# Swaps in a nanobody against a Spirochaetota HMA domain

A tyrosine, with its broad ring and polar hydroxyl, sits at one end of a β-strand in the target, an HMA domain-containing protein from Spirochaetota. That strand, a neighbouring helix and nearby loops formed the site for a designed nanobody (VHH). All structures and binding changes described here were computed, and none was checked by experiment.

Target sequence: MQEISLTLIKNSKSDLNRLNHTLENMEGLYEFNISKEENHLTAKIDQKLNAQHLINEINIHTGYKAF

Starting nanobody: QVQLVESGGGSVQAGGSLRLSCAASGNISNIITMGWFRQAPGKEREGVAALNVYTSSTYYADSVKGRFTVSLDNAKNTVYLQMNSLKPEDTALYYCAAARSANIRGRLDPSKYDYWGQGTQVTVSA

The predicted pose of the binder on its target:
């Protein structure tokens, strides 16, 4: 199990409900925290999931930009 | 800082119902998960029900499925636990808890929660 940290950029298309849905349904993700400013995400993932895959899913589905 | 205040506890005969409330206040904008826990005398604290405040997804201990319902009123920042068909073994001190994280495999694990209320007593007599 691996911990990762991502920066989030919130904009007018960002949707916290979609972000939570995306993260809760992501195989290989076991825990996540979103900062109160919505600018930082930490996640605990297994070895078959990686940061770039997580970044891609966030960018596609949630309206946030992750990096 | 987050404050959680439980209410609605009391005494009821078996088969009865109670509704617990948990009012959340303070810096609650980063709370993802709200949960209900209970502890009977001489036993470890156990998870009862939990809810993701953004998705409204709910999770229950097997012992309460079909009898208990957790829900959220966003306008009041209040989480409820509707307890129906109560049994003497439901007697416990009930706690509201909140977490800044979502733990996909530990939604009913008390070690995953950051903030706790002081508890409200539920007593179910035969």
């Amino acid at each position: 199990m691996q911990e990762i940290s991502l920066t989030l950029i919130k904009n007018s298309k960002s949707d916290l409900n979609r972000l939570n849905h995306t993260l809760e349904n992501m195989e290989g993700l076991y825990e996540f925290n979103i900062s109160k400013e919505e600018n930082h995400l930490t996640a605990k993932i297994d070895q078959k999931l990686n940061a770039q895959h997580l970044i891609n899913e966030i960018n596609i589905h949630t309206g946030y930009k992750a990096f | 800082q987050v404050q959680l205040v439980e209410s609605g506890g009391g005494s009821v005969q078996a088969g009865g119902s109670l509704r617990l409330s948990c009012a959340a206040s303070g810096n609650i904008s980063n709370i993802i998960t709200m949960g209900w826990f209970r502890q009977a005398p001489g036993k470890e604290r156990e998870g009862v029900a939990a809810l993701n405040v953004y998705t409204s997804s709910t999770y229950y201990a097997d012992s309460v499925k079909g009898r208990f319902t957790v829900s959220l009123d966003n306008a009041k920042n209040t989480v409820y636990l509707q307890m129906n068909s109560l049994k003497p073994e439901d007697t416990a001190l009930y706690y509201c808890a909140a977490a800044r994280s979502a733990n996909i495999r530990g939604r009913l694990d008390p070690s995953k929660y950051d903030y706790w209320g002081q508890g409200t007593q539920v007593t179910v007599s035969a």

Residues are numbered sequentially along each chain rather than by an antibody scheme. Each step altered the incumbent, the best design up to that point, and was compared with it. Swaps always refer to the binder and its three binding loops, CDR1 to CDR3.

## Step 1: p.Ile32Val + p.Asn103Ser

With shorter side chains in CDR1 and CDR3, the modelled interface deteriorated. Binder Ile32 had rested against target Phe32, while Asn103 had hydrogen-bonded to target Glu31. The variant could not be placed reliably. Lost reach may explain this, but neither swap was isolated. The starting design remained the incumbent.

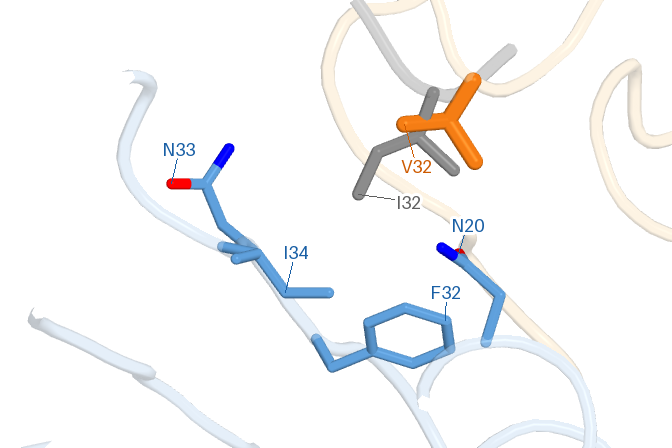
p.Ile32Val near target Phe32 and Ile34, with the old side chain gray, the new one orange and target residues blue. In every panel, a dashed line is a polar contact in that particular model; the text counts only contacts that most of the models share.

## Step 2: p.Tyr54Arg

Arginine at this CDR2 position was predicted to be very harmful. Tyr54 had lain across Leu16, Asn17 and Asn20 of the target helix, and without it no dependable binding mode emerged. A flexible, charged chain probably made a poor substitute for a flat ring, and the swap was dropped.

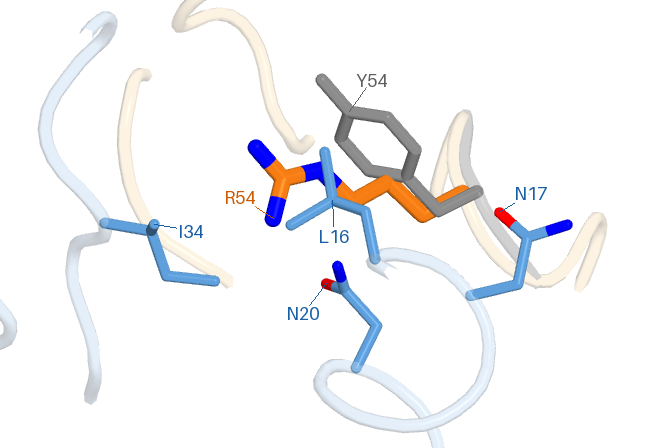
p.Tyr54Arg, overlaid on the earlier pose, with target Leu16, Asn17 and Asn20.

## Step 3: p.Ser57Asp + p.Arg100Gln

This pair made the modelled interface deteriorate sharply and was discarded. Ser57 in CDR2 had only grazed target Glu24, and Arg100 in CDR3 had made a backbone hydrogen bond to target Asn33. The variant's position was uncertain. Aspartate beside glutamate could have caused repulsion, although losing the arginine may also have mattered.

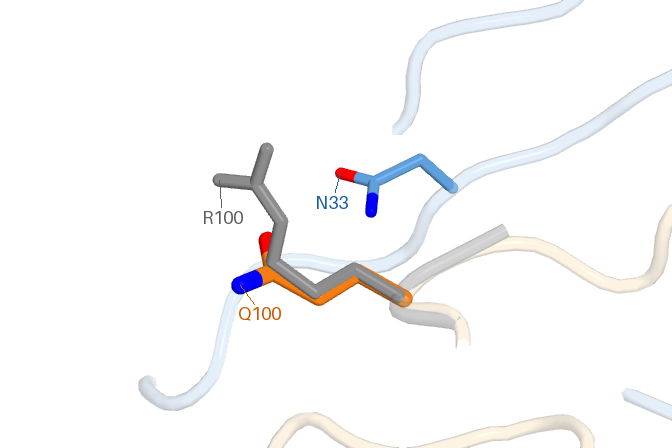
p.Arg100Gln, overlaid on the earlier pose, with target Asn33.

## Step 4: p.Asn52Leu + p.Ile104Asn

Exchanging polar and nonpolar character at these positions was predicted to do great harm. Asn52 in CDR2 had hydrogen-bonded to target Asn20 and Glu24, which a leucine side chain cannot do. Ile104 in CDR3 had leaned on target Glu24 and Tyr30, pairing backbone to backbone with the latter. Either change could explain why no credible complex formed, and neither was kept.

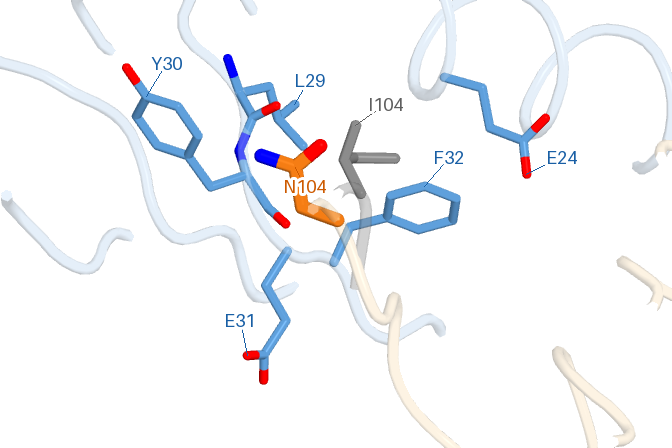
p.Ile104Asn, overlaid on the earlier pose, with target Glu24, Tyr30 and Phe32.

## Step 5: p.Ser29Glu + p.Ser101Asp

The modelled interface deteriorated when both serines became acidic. Ser29 in CDR1 had brushed target Lys36, and Ser101 in CDR3 had sat against target Glu31. Like charges at Asp101 and target Glu31 were a plausible cause, but the variant's placement was too doubtful to tell. The incumbent stood.

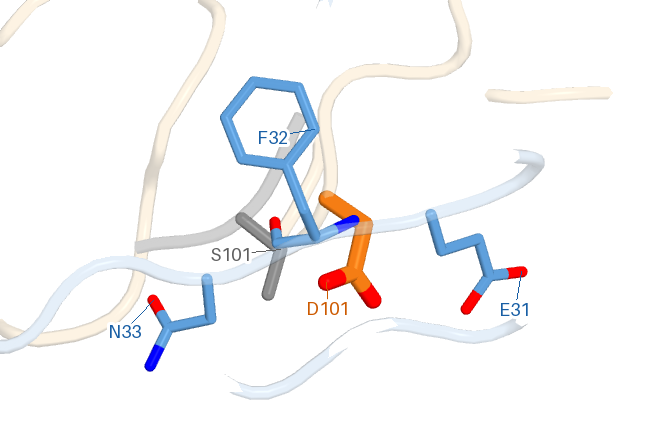
p.Ser101Asp with target Glu31, Phe32 and Asn33.

## Step 6: p.Asn27Glu + p.Asn30Asp

With both CDR1 asparagines made acidic, the modelled interface improved. Asn27 had scarcely reached target Lys36, whereas Glu27 formed a salt bridge with it. Asp30 stayed against the same lysine, as Asn30 had. Charge complementarity was the likely benefit, though the two contributions could not be separated. This variant became the incumbent.

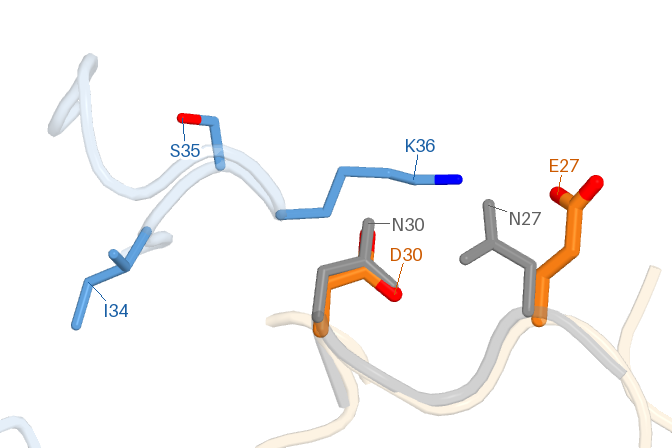
p.Asn27Glu + p.Asn30Asp with target Ile34, Ser35 and Lys36.

## Step 7: p.Asn52Ala

Trimming this CDR2 residue to alanine was predicted to be severely harmful. The amide that had hydrogen-bonded to target Asn20 and Glu24 was gone, and the nanobody had no well-defined position. Made alone, the swap showed that the model depended on Asn52, probably for those bonds. The asparagine stayed.

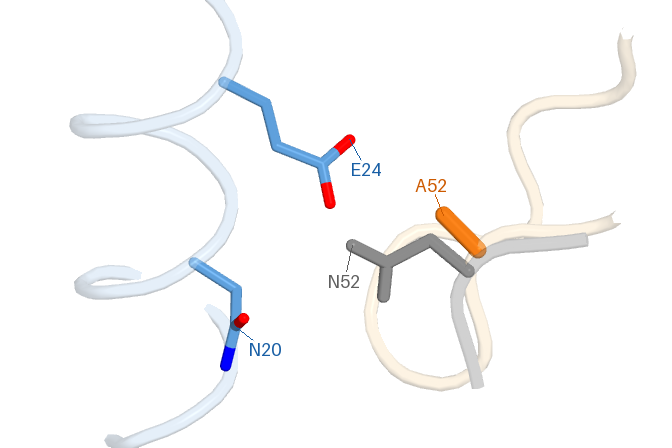
p.Asn52Ala with target Asn20 and Glu24.

## Step 8: p.Arg100Leu + p.Ile104Trp

A steep deterioration of the modelled interface followed these CDR3 swaps. The original residues had made backbone hydrogen bonds, Arg100 to target Asn33 and Ile104 to target Tyr30, but the variant gave no trustworthy arrangement. Tryptophan may have been too bulky between the target's helix and strand, though Leu100 could equally have been responsible. Both were set aside.

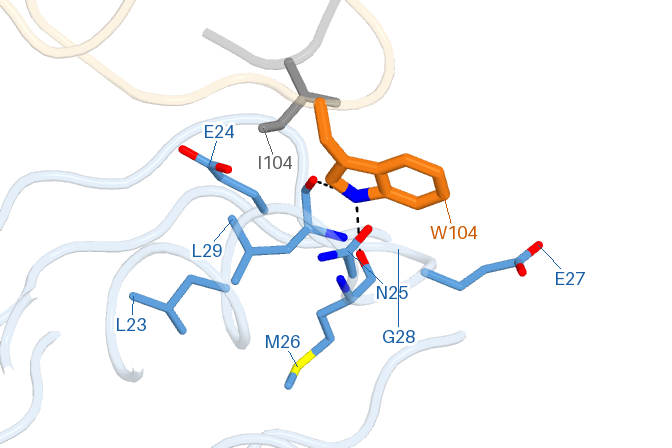
p.Ile104Trp with target Leu23, Glu24 and Leu29.

## Step 9: p.Tyr54Leu

Leucine at this CDR2 position was predicted to be highly harmful. It replaced the ring that had covered part of the target helix around Leu16 and Asn20, and the complex became ill-defined. Together with step 2, this suggested that neither length nor hydrophobicity could stand in for tyrosine's broad face. Tyr54 was retained.

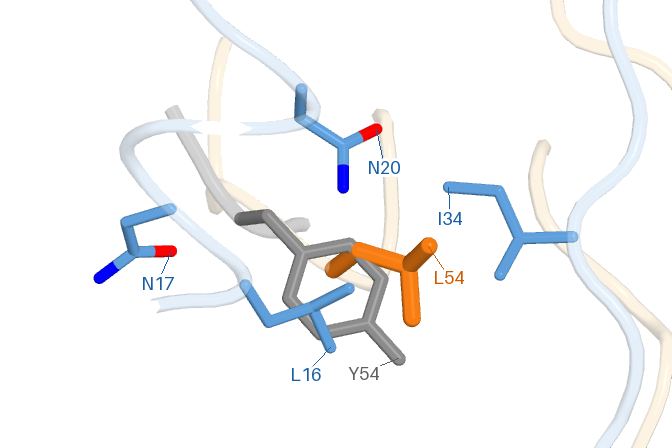
p.Tyr54Leu with target Leu16, Asn17 and Asn20.

## Step 10: p.Thr55Ser + p.Ile104Met

These swaps in CDR2 and CDR3 improved the modelled interface. Thr55 had touched target Asn20 and His21; Ser55 kept the Asn20 contact and hydrogen-bonded to target Glu24. Met104 preserved isoleucine's contacts and backbone pairing while also reaching target Phe32, perhaps because an unbranched chain could adapt to the space.

Elsewhere, binder Asn52 settled against target Asn20, Ser57 gained a hydrogen bond to target Glu24, and Asn103 regained one to target Glu31. The salt bridge from Glu27 to target Lys36 was lost. Neither swap could take sole credit, and both entered the new incumbent.

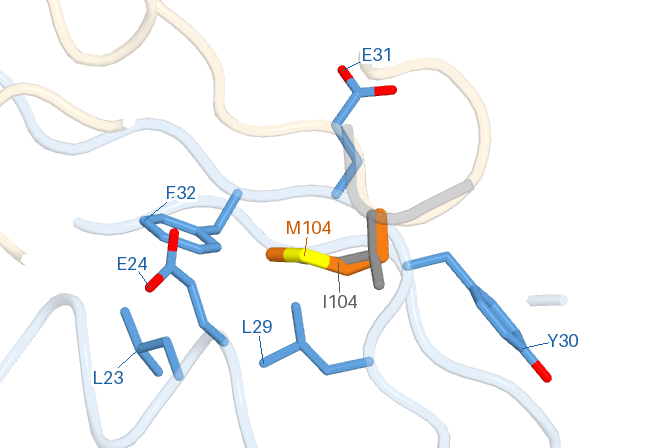
p.Ile104Met with target Glu24, Leu29, Tyr30 and Phe32.

## Step 11: p.Ile32Thr + p.Asn103Gly

The modelled interface deteriorated badly with this pair, which was rejected. Ile32 in CDR1 had nestled against target Phe32 and Ile34, a nonpolar patch probably less suited to threonine. Glycine removed the CDR3 side chain bonded to target Glu31 and may have loosened the loop. As in step 1, the resulting pose was unreliable and the cause unresolved.

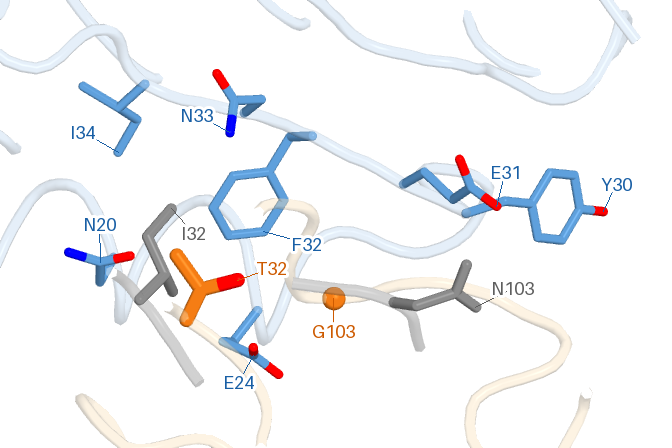
p.Ile32Thr + p.Asn103Gly with target Glu31, Phe32 and Ile34.

## Step 12: p.Ser55Thr + p.Arg100Asp

Restoring threonine in CDR2 while reversing a CDR3 charge was predicted to be very harmful. Ser55 had hydrogen-bonded to target Glu24 and Arg100 to target Asn33, but the variant found no convincing fit. Earlier incumbents had accommodated Thr55, so suspicion fell more on Asp100, without proof. The incumbent was unchanged.

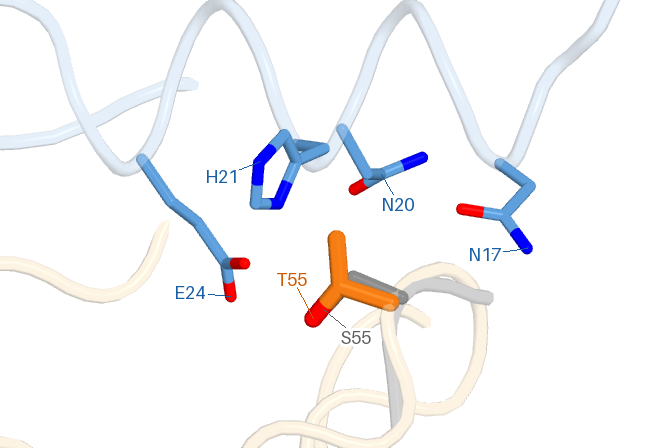
p.Ser55Thr, overlaid on the earlier pose, with target Asn20, His21 and Glu24.

## Step 13: p.Ser55Gly + p.Arg100Pro

Glycine and proline at the same positions brought a large deterioration in the modelled interface. Gly55 lacked the hydroxyl for bonding to target Glu24. Proline, rigid and without a backbone NH, may have distorted CDR3 beside target Asn33. No firm pose was available to test either idea, and the pair was abandoned.

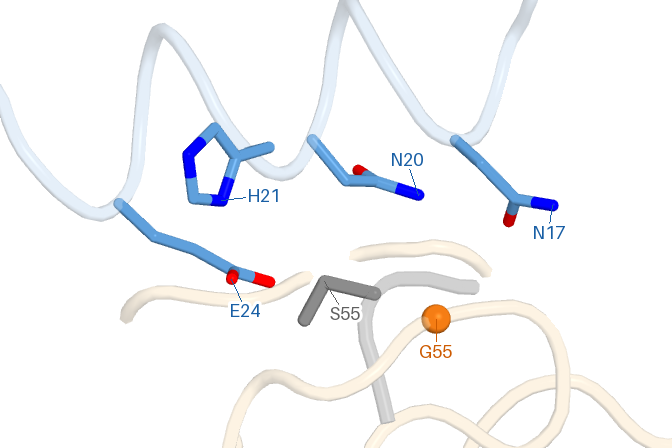
p.Ser55Gly with target Asn20, His21 and Glu24.

## Step 14: p.Met104Ser + p.Arg105Trp

These adjacent CDR3 swaps were predicted to be strongly harmful. Met104 had contacted target Glu24, Tyr30 and Phe32, with Arg105 also lying against Tyr30. Serine was probably too small to fill methionine's place, though tryptophan might have added crowding. The variant lacked a reliable orientation and was not carried forward.

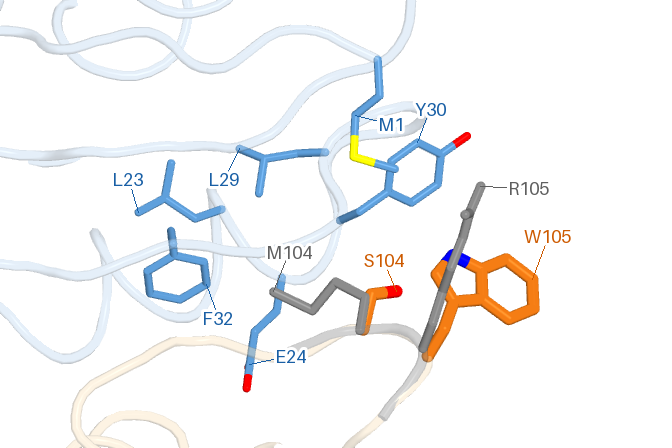
p.Met104Ser + p.Arg105Trp, overlaid on the earlier pose, with target Glu24, Tyr30 and Phe32.

## Step 15: p.Asn103Tyr

Tyrosine at this CDR3 position was predicted to be helpful. Asn103 had hydrogen-bonded to target Glu31, whereas Tyr103 lay against that residue without the bond. The bond was therefore dispensable in the model, and the ring's larger contact surface may have more than compensated. This variant became the incumbent.

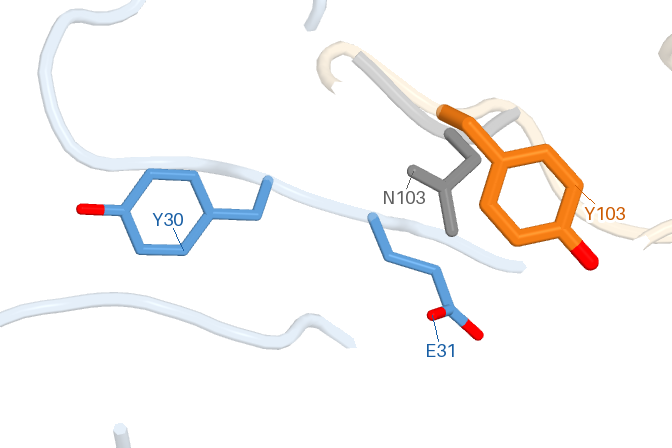
p.Asn103Tyr with target Tyr30 and Glu31.

## Step 16: p.Arg105Ile

Isoleucine at this CDR3 position was predicted to be harmless, ranking about level with the incumbent. Arg105 had hydrogen-bonded to target Tyr30 in the starting design but by now simply rested against it, and Ile105 did likewise. Nonpolar contact apparently sufficed. With no clear gain, the incumbent kept its arginine.

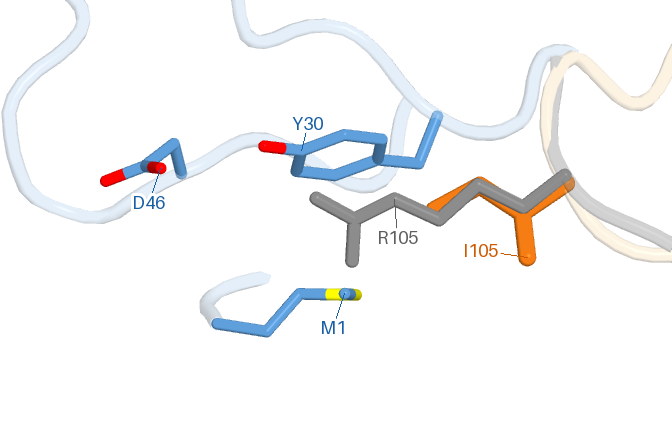
p.Arg105Ile with target Met1, Tyr30 and Asp46.

## The resulting design

The overall best was the step 15 design, carrying p.Asn27Glu + p.Asn30Asp + p.Thr55Ser + p.Asn103Tyr + p.Ile104Met. Its interface was modelled with confidence and was predicted to be far better than the starting one.

Final nanobody: QVQLVESGGGSVQAGGSLRLSCAASGEISDIITMGWFRQAPGKEREGVAALNVYSSSTYYADSVKGRFTVSLDNAKNTVYLQMNSLKPEDTALYYCAAARSAYMRGRLDPSKYDYWGQGTQVTVSA

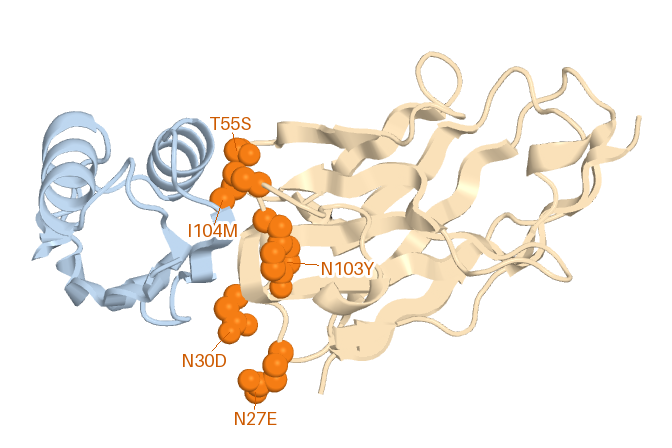
The whole final complex, with the target pale blue, the binder pale orange and side chains that differ from the start as orange spheres.

## What the target wants from a binder

Against the target helix, the predictions favored a ring and small polar side chains. Binder Tyr54 covered target Leu16 and Asn20, while Asn52, Ser55 and Ser57 hydrogen-bonded to target Glu24, with Asn52 also bonding to Asn20. The clearest things to avoid were arginine or leucine at binder position 54 and alanine at 52.

Along the target strand, the predictions favored backbone hydrogen bonds from binder Arg100, Ala102 and Met104 to target Asn33, Phe32 and Tyr30, respectively. Flexible, nonpolar Met104 reached from helix to strand, Tyr103 suited target Glu31, and binder Ile32 met target Phe32. Binder position 105 accepted arginine or isoleucine against target Tyr30. Near target Lys36, acidic CDR1 residues were favored, although only Asp30 remained in contact.

Other cautions rested on paired swaps and were less certain. The predictions disfavored variants that replaced binder Arg100, shrank Ile32, put a small polar or very bulky residue at 104, or placed acids beside target Glu24 and Glu31.